# A minibinder on the strand face of a DUF1934 protein

The binder covers a stretch of beta-strand surface, and the loops around it, on a DUF1934 domain-containing protein from Bacillota. It has 72 residues, arranged as an N-terminal loop followed by three helices. Nothing here was measured: the structures and the effects on binding are all computed.

Target: MQQQVMISIRGEQEYEGTEKDVTEFVTEGTLTSTDYGYALEYDESALTGMEGTHTAFEIHPNSVSLVRTGRFHSQMIFERDKKHCSLYETPYGTMTLDIVTRTLRADLDETGGELEIRYAIEIEHQITGTSRFFIQVRQNTAAEAEKQNVKNGKGW

Starting design: NNNEFALKLPDGPPLAKDVVQYFTIKQARKRGIKDEKEIREVLLEVLEKLGAEFSDEDIEKMTKFIIKKLKK

Modelled complex:
Amino acid sequence: MQQQVMISIRGEQEYEGTEKDVTEFVTEGTLTSTDYGYALEYDESALTGMEGTHTAFEIHPNSVSLVRTGRFHSQMIFERDKKHCSLYETPYGTMTLDIVTRTLRADLDETGGELEIRYAIEIEHQITGTSRFFIQVRQNTAAEAEKQNVKNGKGW
Amino acid sequence: NNNEFALKLPDGPPLAKDVVQYFTIKQARKRGIKDEKEIREVLLEVLEKLGAEFSDEDIEKMTKFIIKKLKK
């Protein structure tokens, strides 16, 4: 079952010896319940510098896959208690990129909730930095409009 | 090549940022470059070679990070 949702995303990125870089935004998207978890999807905008890109989080109990398609292409897989190793072809040769997941908390149901991912990136077995996604999801459909009407004085 | 499962290099944030910074640092060290203007030139070269795109603001932030990394 698919629902229209509002998605609040806080992205944090920190490199040794630098200030933490924080990006926050709110967007509309969809939350789809599946037999094995949830799919959270939205289109990127000019606010994130990725206009023309579609972003999908596929959320399972012990893993999350983050896929971007369109203007930009990437895939990241976050596994609880595991290093996820990937191999990339580059103009500089083949490169190993590993995702080390520190925290994976998916507290979602069909109406929304929270997703938190803390991870480190290793390139050629060297940590380059640490990052965090903190994502909040809530309904923005007719139910959201109805909640707004109740708040604005229906029966109160 | 023998690596049929190798992925196409990510070309946008966030992973592309880490990759671009890694290769820029590596190239600057190989060339013995620590000057900001030269580091920015290497960064732009790496961006073009990798096919990565970033805003001017992100490029400036990446340049400052790379300068700090190279001074250590």
């Amino acid at each position: 079952m698919q629902q229209q949702v509002m998605i609040s995303i806080r992205g944090e990125q920190e490199y040794e010896g630098t200030e933490k870089d924080v990006t926050e935004f709110v967007t509309e998207g969809t939350l789809t319940s599946t037999d094995y978890g949830y799919a959270l999807e939205y289109d990127e905008s000019a606010l994130t510098g990725m206009e023309g890109t579609h972003t999908a989080f596929e959320i399972h109990p012990n893993s999350v896959s983050l896929v971007r398609t369109g203007r930009f292409h990437s895939q990241m897989i976050f596994e609880r208690d595991k290093k996820h190793c990937s191999l990339y072809e580059t103009p500089y040769g083949t490169m190993t990129l590993d995702i080390v997941t520190r925290t994976l908390r998916a507290d979602l149901d069909e109406t929304g909730g929270e997703l938190e991912i803390r991870y480190a990136i290793e390139i050629e077995h060297q940590i380059t930095g640490t990052s965090r996604f903190f994502i909040q999801v809530r309904q923005n459909t007719a139910a959201e409009a109805e909640k707004q009407n109740v708040k604005n004085g229906k029966g109160w | 090549n023998n690596n049929e499962f190798a992925l196409k290099l990510p070309d946008g944030p966030p992973l592309a940022k880490d990759v671009v910074q890694y290769f820029t640092i590596k190239q600057a060290r190989k060339r013995g470059i620590k000057d900001e203007k030269e580091i920015r030139e290497v960064l732009l070269e790496v961006l073009e070679k990798l096919g990565a795109e970033f805003s001017d603001e992100d490029i400036e932030k990446m340049t400052k990070f790379i300068i700090k990394k190279l001074k250590k």

Initially, the binder's loop runs past target H73 and Y88, and helix 1 crosses target Y15, L97, I121 and M95. Helix 2 meets target P91 and Y92, while helix 3 reaches target E16. Each round applies a set of binder edits to the working design, the best so far, and is compared with it.

## Helix 1 and its surroundings

Round 1 brings Y22F, F23L and E48D. Binder Y22 lies against target I123 and E124, F23 covers target T90, Y92 and M95, and E48 has no lasting partner. The set is predicted to be neutral and is not kept. The binder moves, with F22 adding target M95 and L23 giving up T90, which suggests the tyrosine hydroxyl is dispensable.

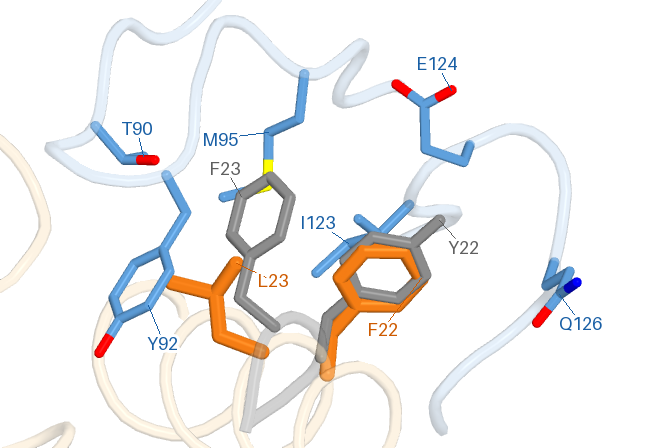
Y22F and F23L near target Y92, M95 and I123, with old side chains gray, new ones orange and target residues blue. These views use one predicted model apiece and draw its polar contacts as dashes; the discussion ignores those that don't recur across predictions.

Round 2 tries D18P, V46I and F65K. Binder D18 hydrogen-bonds to target Q13, Y15 and T128, V46 grazes target Y92, and F65 rests on target Y15 and T18. Predicted affinity is lower, and the complex cannot be modelled reliably. Removing a polar network and an aromatic contact together may be too much.

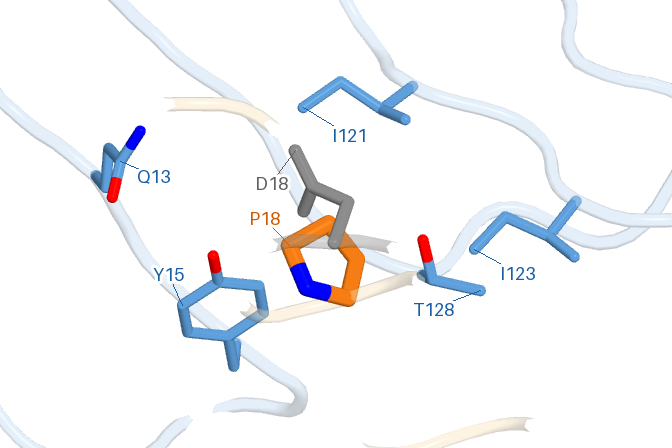
D18P beside target Q13, Y15 and T128.

In round 3 the edits are A6P, K8Y and F23Y. Binder A6 contacts target E89, K8 skims target Y88, and F23 sits on target T90, Y92 and M95. The combination is predicted to weaken binding. With no dependable placement, the cause is open, though proline could strain the loop or the added hydroxyl at 23 could be awkward to bury.

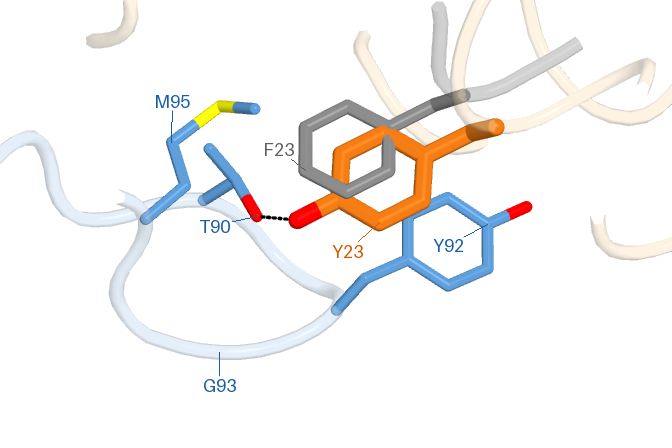
F23Y among target T90, Y92 and M95.

Round 4 combines P14V, Y22M and Q27M. Binder P14 lies loosely near target Q13, R68 and M76, Y22 meets target I123 and E124, and Q27 leans on target Y92. These edits are predicted to impair binding severely, and the docking becomes uncertain. Since phenylalanine was tolerated at 22, losing the ring is one suspect.

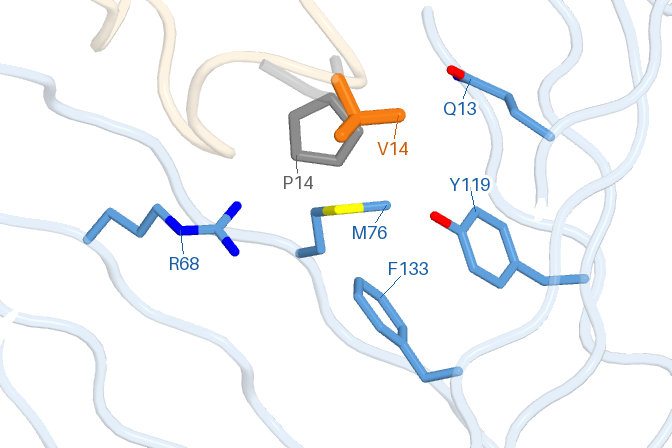
P14V overlaid on the earlier pose, near target Q13, R68 and M76.

## The N-terminal loop

Round 5 introduces L7F, K17A and K68R. Binder L7 contacts target Y88 and pairs its backbone with target L87 and E89. Binder K17 touches target Y15 and forms a salt bridge with target D21, while K68 brushes target G17 and T18. The set is predicted to be deleterious. No trustworthy complex emerges to separate the bulkier loop residue from the missing salt bridge, and the starting sequence remains the working design.

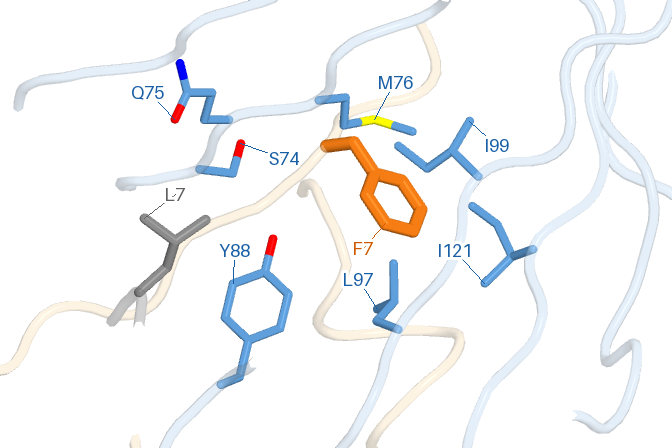
L7F overlaid on the earlier pose, near target M76, Y88 and L97.

Round 6 makes L7R, P14K and D58E. Binder L7 has its backbone pairing with target L87 and E89, P14 only grazes the target around Q13, and D58 makes no consistent contact. The edits are predicted to strengthen binding, and all enter the working design.

The binder settles differently. Its R7 backbone pairs with target H73, K14 lies against target Q13, and binder P10 reaches target M76 and L97, although K17 loses its salt bridge. The gain plausibly comes from reseating the loop, perhaps helped by removing the rigid proline at 14.

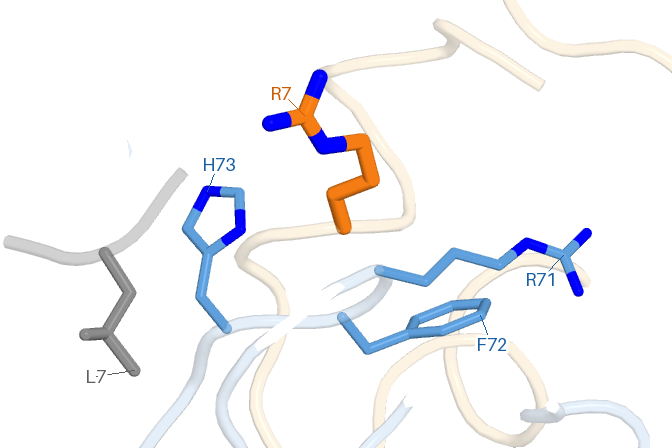
L7R by target R71, F72 and H73, with the old binder overlaid on the new pose.

Round 7 tests F5M, K8L and D11G. The backbone of binder F5 hydrogen-bonds to target Y88, and K8 skims target H73 and S74. Binder D11 now nestles against target M76 and I121 and hydrogen-bonds to target Y119. Predicted affinity drops. All the replacements make only glancing contact, and glycine has no side chain to reach Y119, a likely part of the cost.

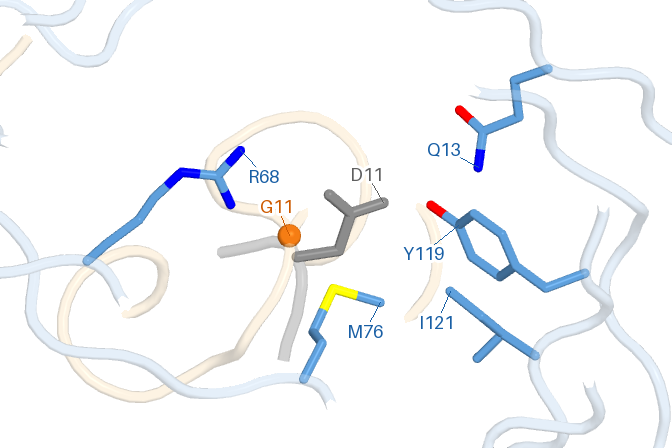
D11G near target M76, Y119 and I121.

Round 8 applies E4M, F5E and K8G. Binder E4 has no regular partner, F5 holds its backbone bond to target Y88, and K8 lightly meets target H73 and S74. This set is predicted to impair binding. The new residues make little or no contact, and the binder slides, losing the pairing with target H73 and the contact of binder L15 with target L97. A more flexible loop may hold its position less well.

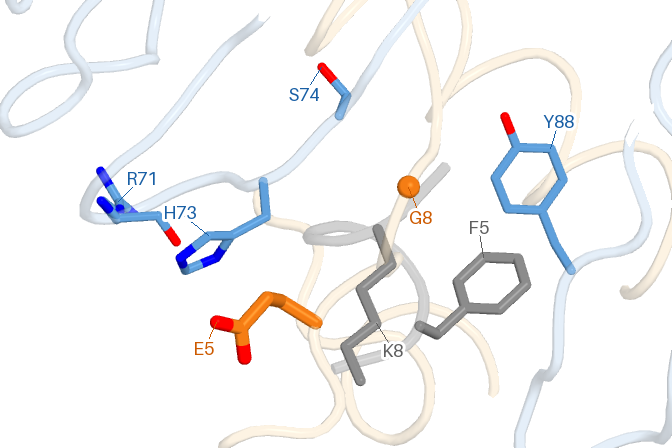
K8G and F5E near target R71, H73 and Y88.

## The rims of the site

Round 9 consists of Y22W, F23W and K69R. Binder Y22 and F23 span target I123, E124, T90, Y92 and M95, and K69 forms a salt bridge with target E16. Predicted affinity is much lower, with no reliable binding mode. Arginine preserves the charge, so crowding by adjacent tryptophans seems the likelier problem.

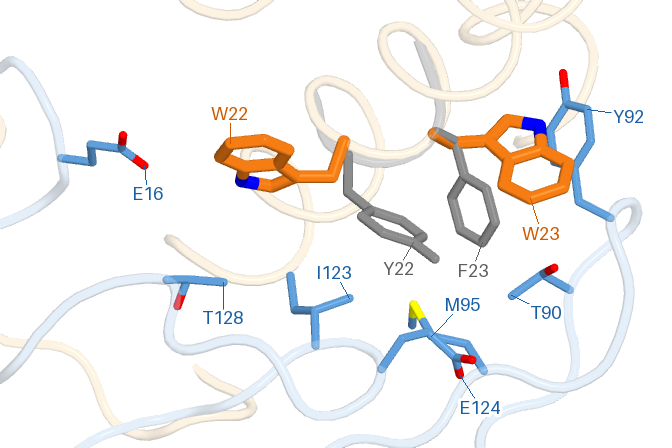
F23W and Y22W overlaid on the earlier pose, near target Y92, M95 and I123.

In round 10 come D18R, E45Y and K49R. Binder D18 now simply rests on target Y15, E45 brushes target Y92, and K49 lies across target P91 and Y92. Together they are predicted to weaken binding. R18 adds a hydrogen bond to the backbone of target E16 and Y45 settles against Y92, while R49 loses P91. These contacts do not readily explain the decline.

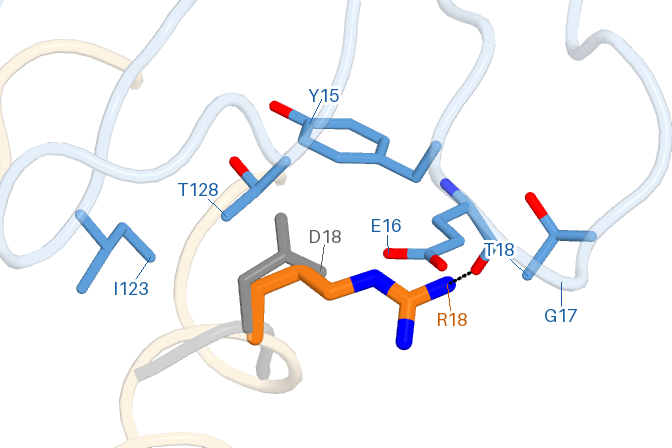
D18R beside target Y15, E16 and T18.

Round 11 makes R7T, P13K and Y22K. Binder R7 pairs with the backbone of target H73, P13 sits against target M50 and F72, and Y22 covers target I123 and E124. The edits are predicted to be strongly deleterious, and the binder's position is unresolved. Putting lysines against largely nonpolar patches is a plausible cause.

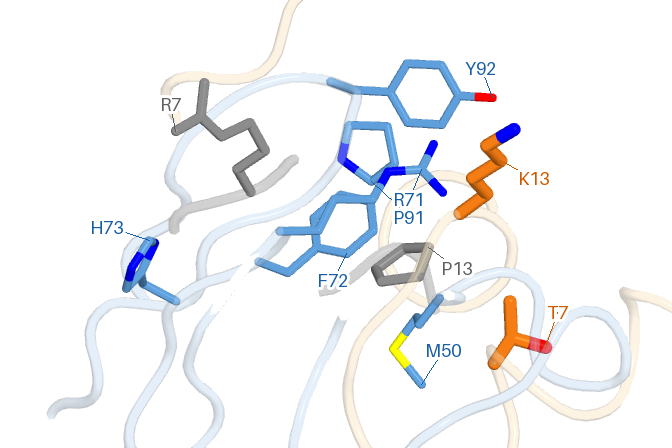
P13K and R7T near target M50, F72 and H73.

Round 12 tries F5V, A6F and Y22N. Binder F5 has its backbone bond to target Y88, A6 grazes target F72, and Y22 still meets target I123 and E124. Predicted affinity falls steeply, and no convincing complex forms. A small polar residue would cover I123 poorly, though the loop edits may share the blame.

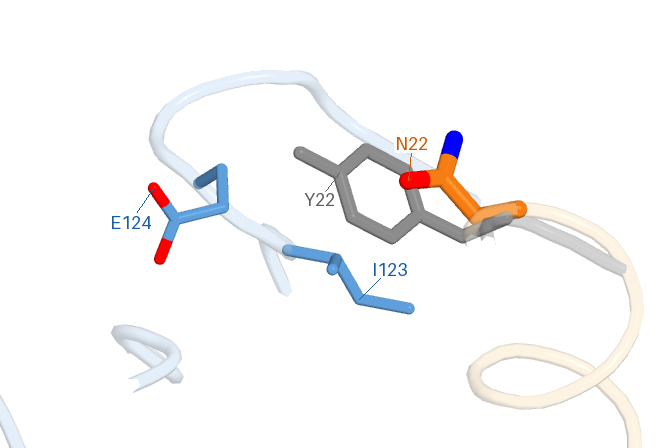
Y22N overlaid on the earlier pose, beside target I123 and E124.

Round 13 combines R7N, E45L and F65L. Binder R7 pairs with target H73, while E45 and F65 only skim target Y92 and E16, respectively. The set is predicted to weaken binding greatly. The model gives no secure placement, and the old contacts offer little explanation; effects on the binder's own fold are possible. The working design is still that of round 6.

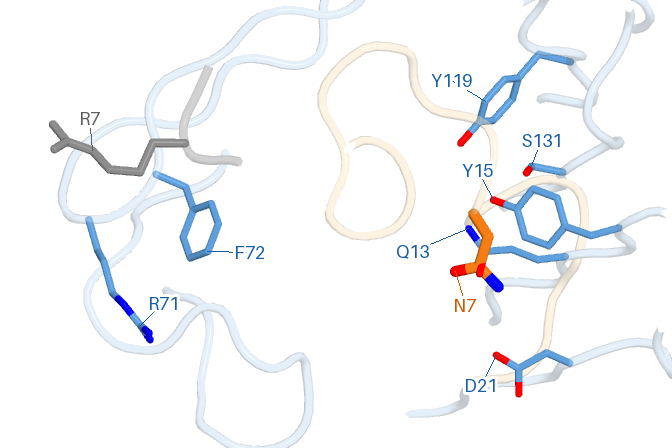
R7N overlaid on the earlier pose, with target Y15, R71 and F72.

## The surface around target Y15

Round 14 brings R7L, L15F and D18Y. Binder R7 supplies the backbone pairing with target H73, L15 touches target L97 and I121, and D18 touches target Y15. This combination is predicted to improve binding and becomes the working design.

Binder L7 keeps the pairing and adds contact with target R71 and F72. F15 extends to target Y15, I123 and T128, and Y18 spreads over target Y15, E16, I123 and T128. Binder D11 also gains hydrogen bonds to target Q13 and Y15. Fuller coverage of the nonpolar strand surface probably helps, though the edits cannot be credited separately.

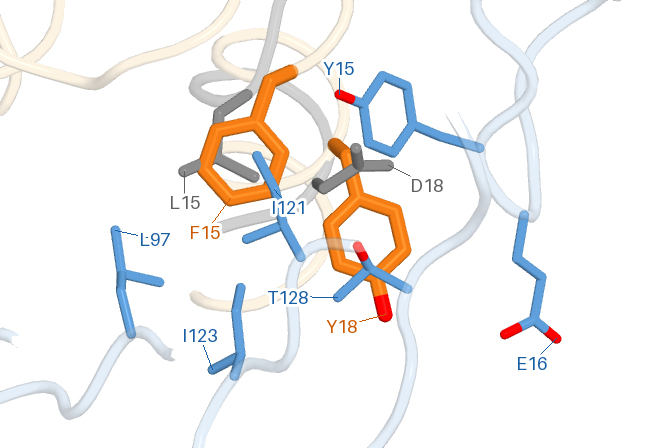
L15F and D18Y over target Y15, L97, I121 and I123.

Round 15 applies K8S, K17V and Y18P. Binder K8 lightly meets target H73, S74 and Y88, K17 lies against target T18, and Y18 covers target Y15, E16, I123 and T128. Predicted affinity is higher, and the edits are carried forward.

S8 and V17 keep their predecessors' partners, and P18 retains only target Y15. Elsewhere, binder K14 gains a salt bridge to target D21, and binder Q21 bonds to the backbone of target E16. Smaller side chains may let the helix seat better. Proline at 18 was also in the weaker set of round 2, so its effect seems to depend on the surrounding sequence.

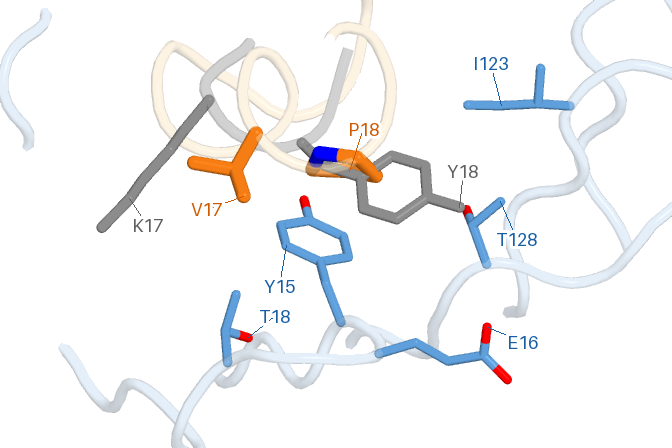
Y18P and K17V near target Y15, E16 and T18.

Round 16 tests D11S, P18V and V19T. Binder D11 hydrogen-bonds to target Q13, Y15, Y119 and S131 and lies against I121. Binder P18 rests on target Y15, and V19 on target M95. The set is predicted to impair binding heavily. V18 and T19 keep those partners, but S11 loses Y119, S131 and I121, and the loop's pairing with target H73 breaks. Serine is probably too short to replace the carboxylate's network.

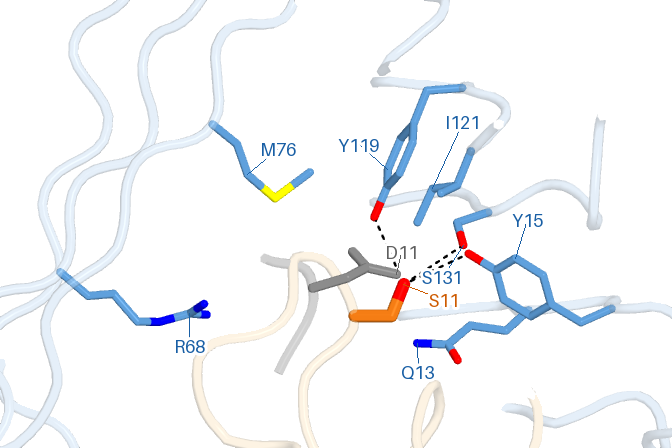
D11S among target Q13, Y15, Y119 and S131.

Round 17 makes S8N, K14P and F15L. Binder S8 skims target H73, S74 and Y88, K14 forms the salt bridge with target D21, and F15 covers target Y15, L97, I121 and I123. Predicted affinity is far lower. N8 gains contacts with target F72 and H73, but P14 cannot make the salt bridge and L15 loses L97 and I123. Binder L7 also releases H73, and P13 leaves target M50 and F72. The losses at 14 and 15 likely contribute, with the loop disturbed as well.

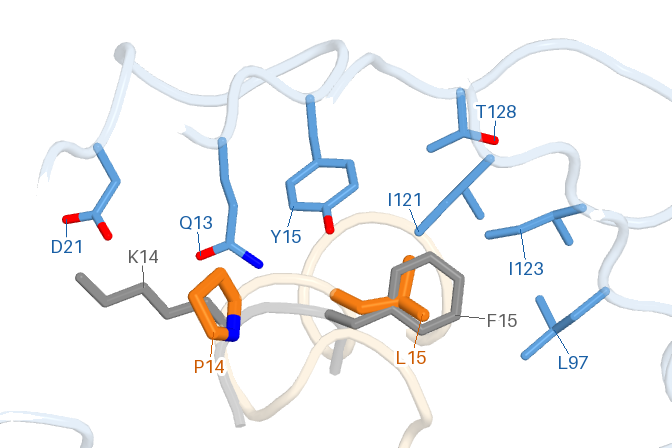
F15L and K14P near target Y15, D21, L97 and I123.

## What this target wants

The best design overall comes from round 15, with a confidently modelled interface and predicted binding far stronger than at the start. Its net edits are K8S, P14K, L15F, K17V, D18P and D58E.

Final design: NNNEFALSLPDGPKFAVPVVQYFTIKQARKRGIKDEKEIREVLLEVLEKLGAEFSDEEIEKMTKFIIKKLKK

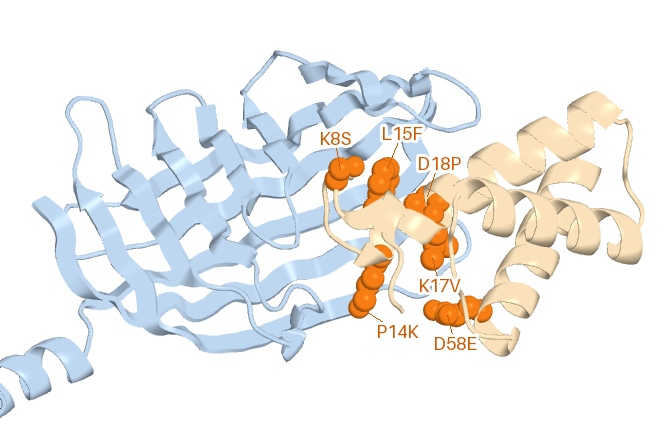
The final complex, with the target pale blue, the binder pale orange and side chains that differ from the start as orange spheres.

Because edits came in groups, the preferences at single positions are inferences. The predictions favor a binder loop whose backbone pairs with target H73 at position 7, where leucine also covers target F72. Binder P10 sits on target M76 and L97, and P13 on target M50 and F72. Between them, an aspartate at 11 links target Q13, Y15, Y119 and S131.

Along helix 1, they favor lysine at 14 facing target D21 and phenylalanine at 15 over target Y15, L97, I121 and I123. Compact nonpolar residues suit 17 through 19 in this setting, with proline at 18. Position 22 wants a tyrosine-sized ring against target I123, and 23 a hydrocarbon side chain, phenylalanine or leucine, on target Y92 and M95. At the edges, binder K49 and L50 cover target P91 and Y92, while F65 and K69 meet target E16.

The predictions argue against shortening binder D11, restoring proline at 14 together with leucine at 15, placing nonaromatic residues at 22, or crowding 22 and 23 with tryptophans. Extra contacts at the rim are no assurance of higher predicted affinity, especially when the loop's pairing or the central contacts are lost.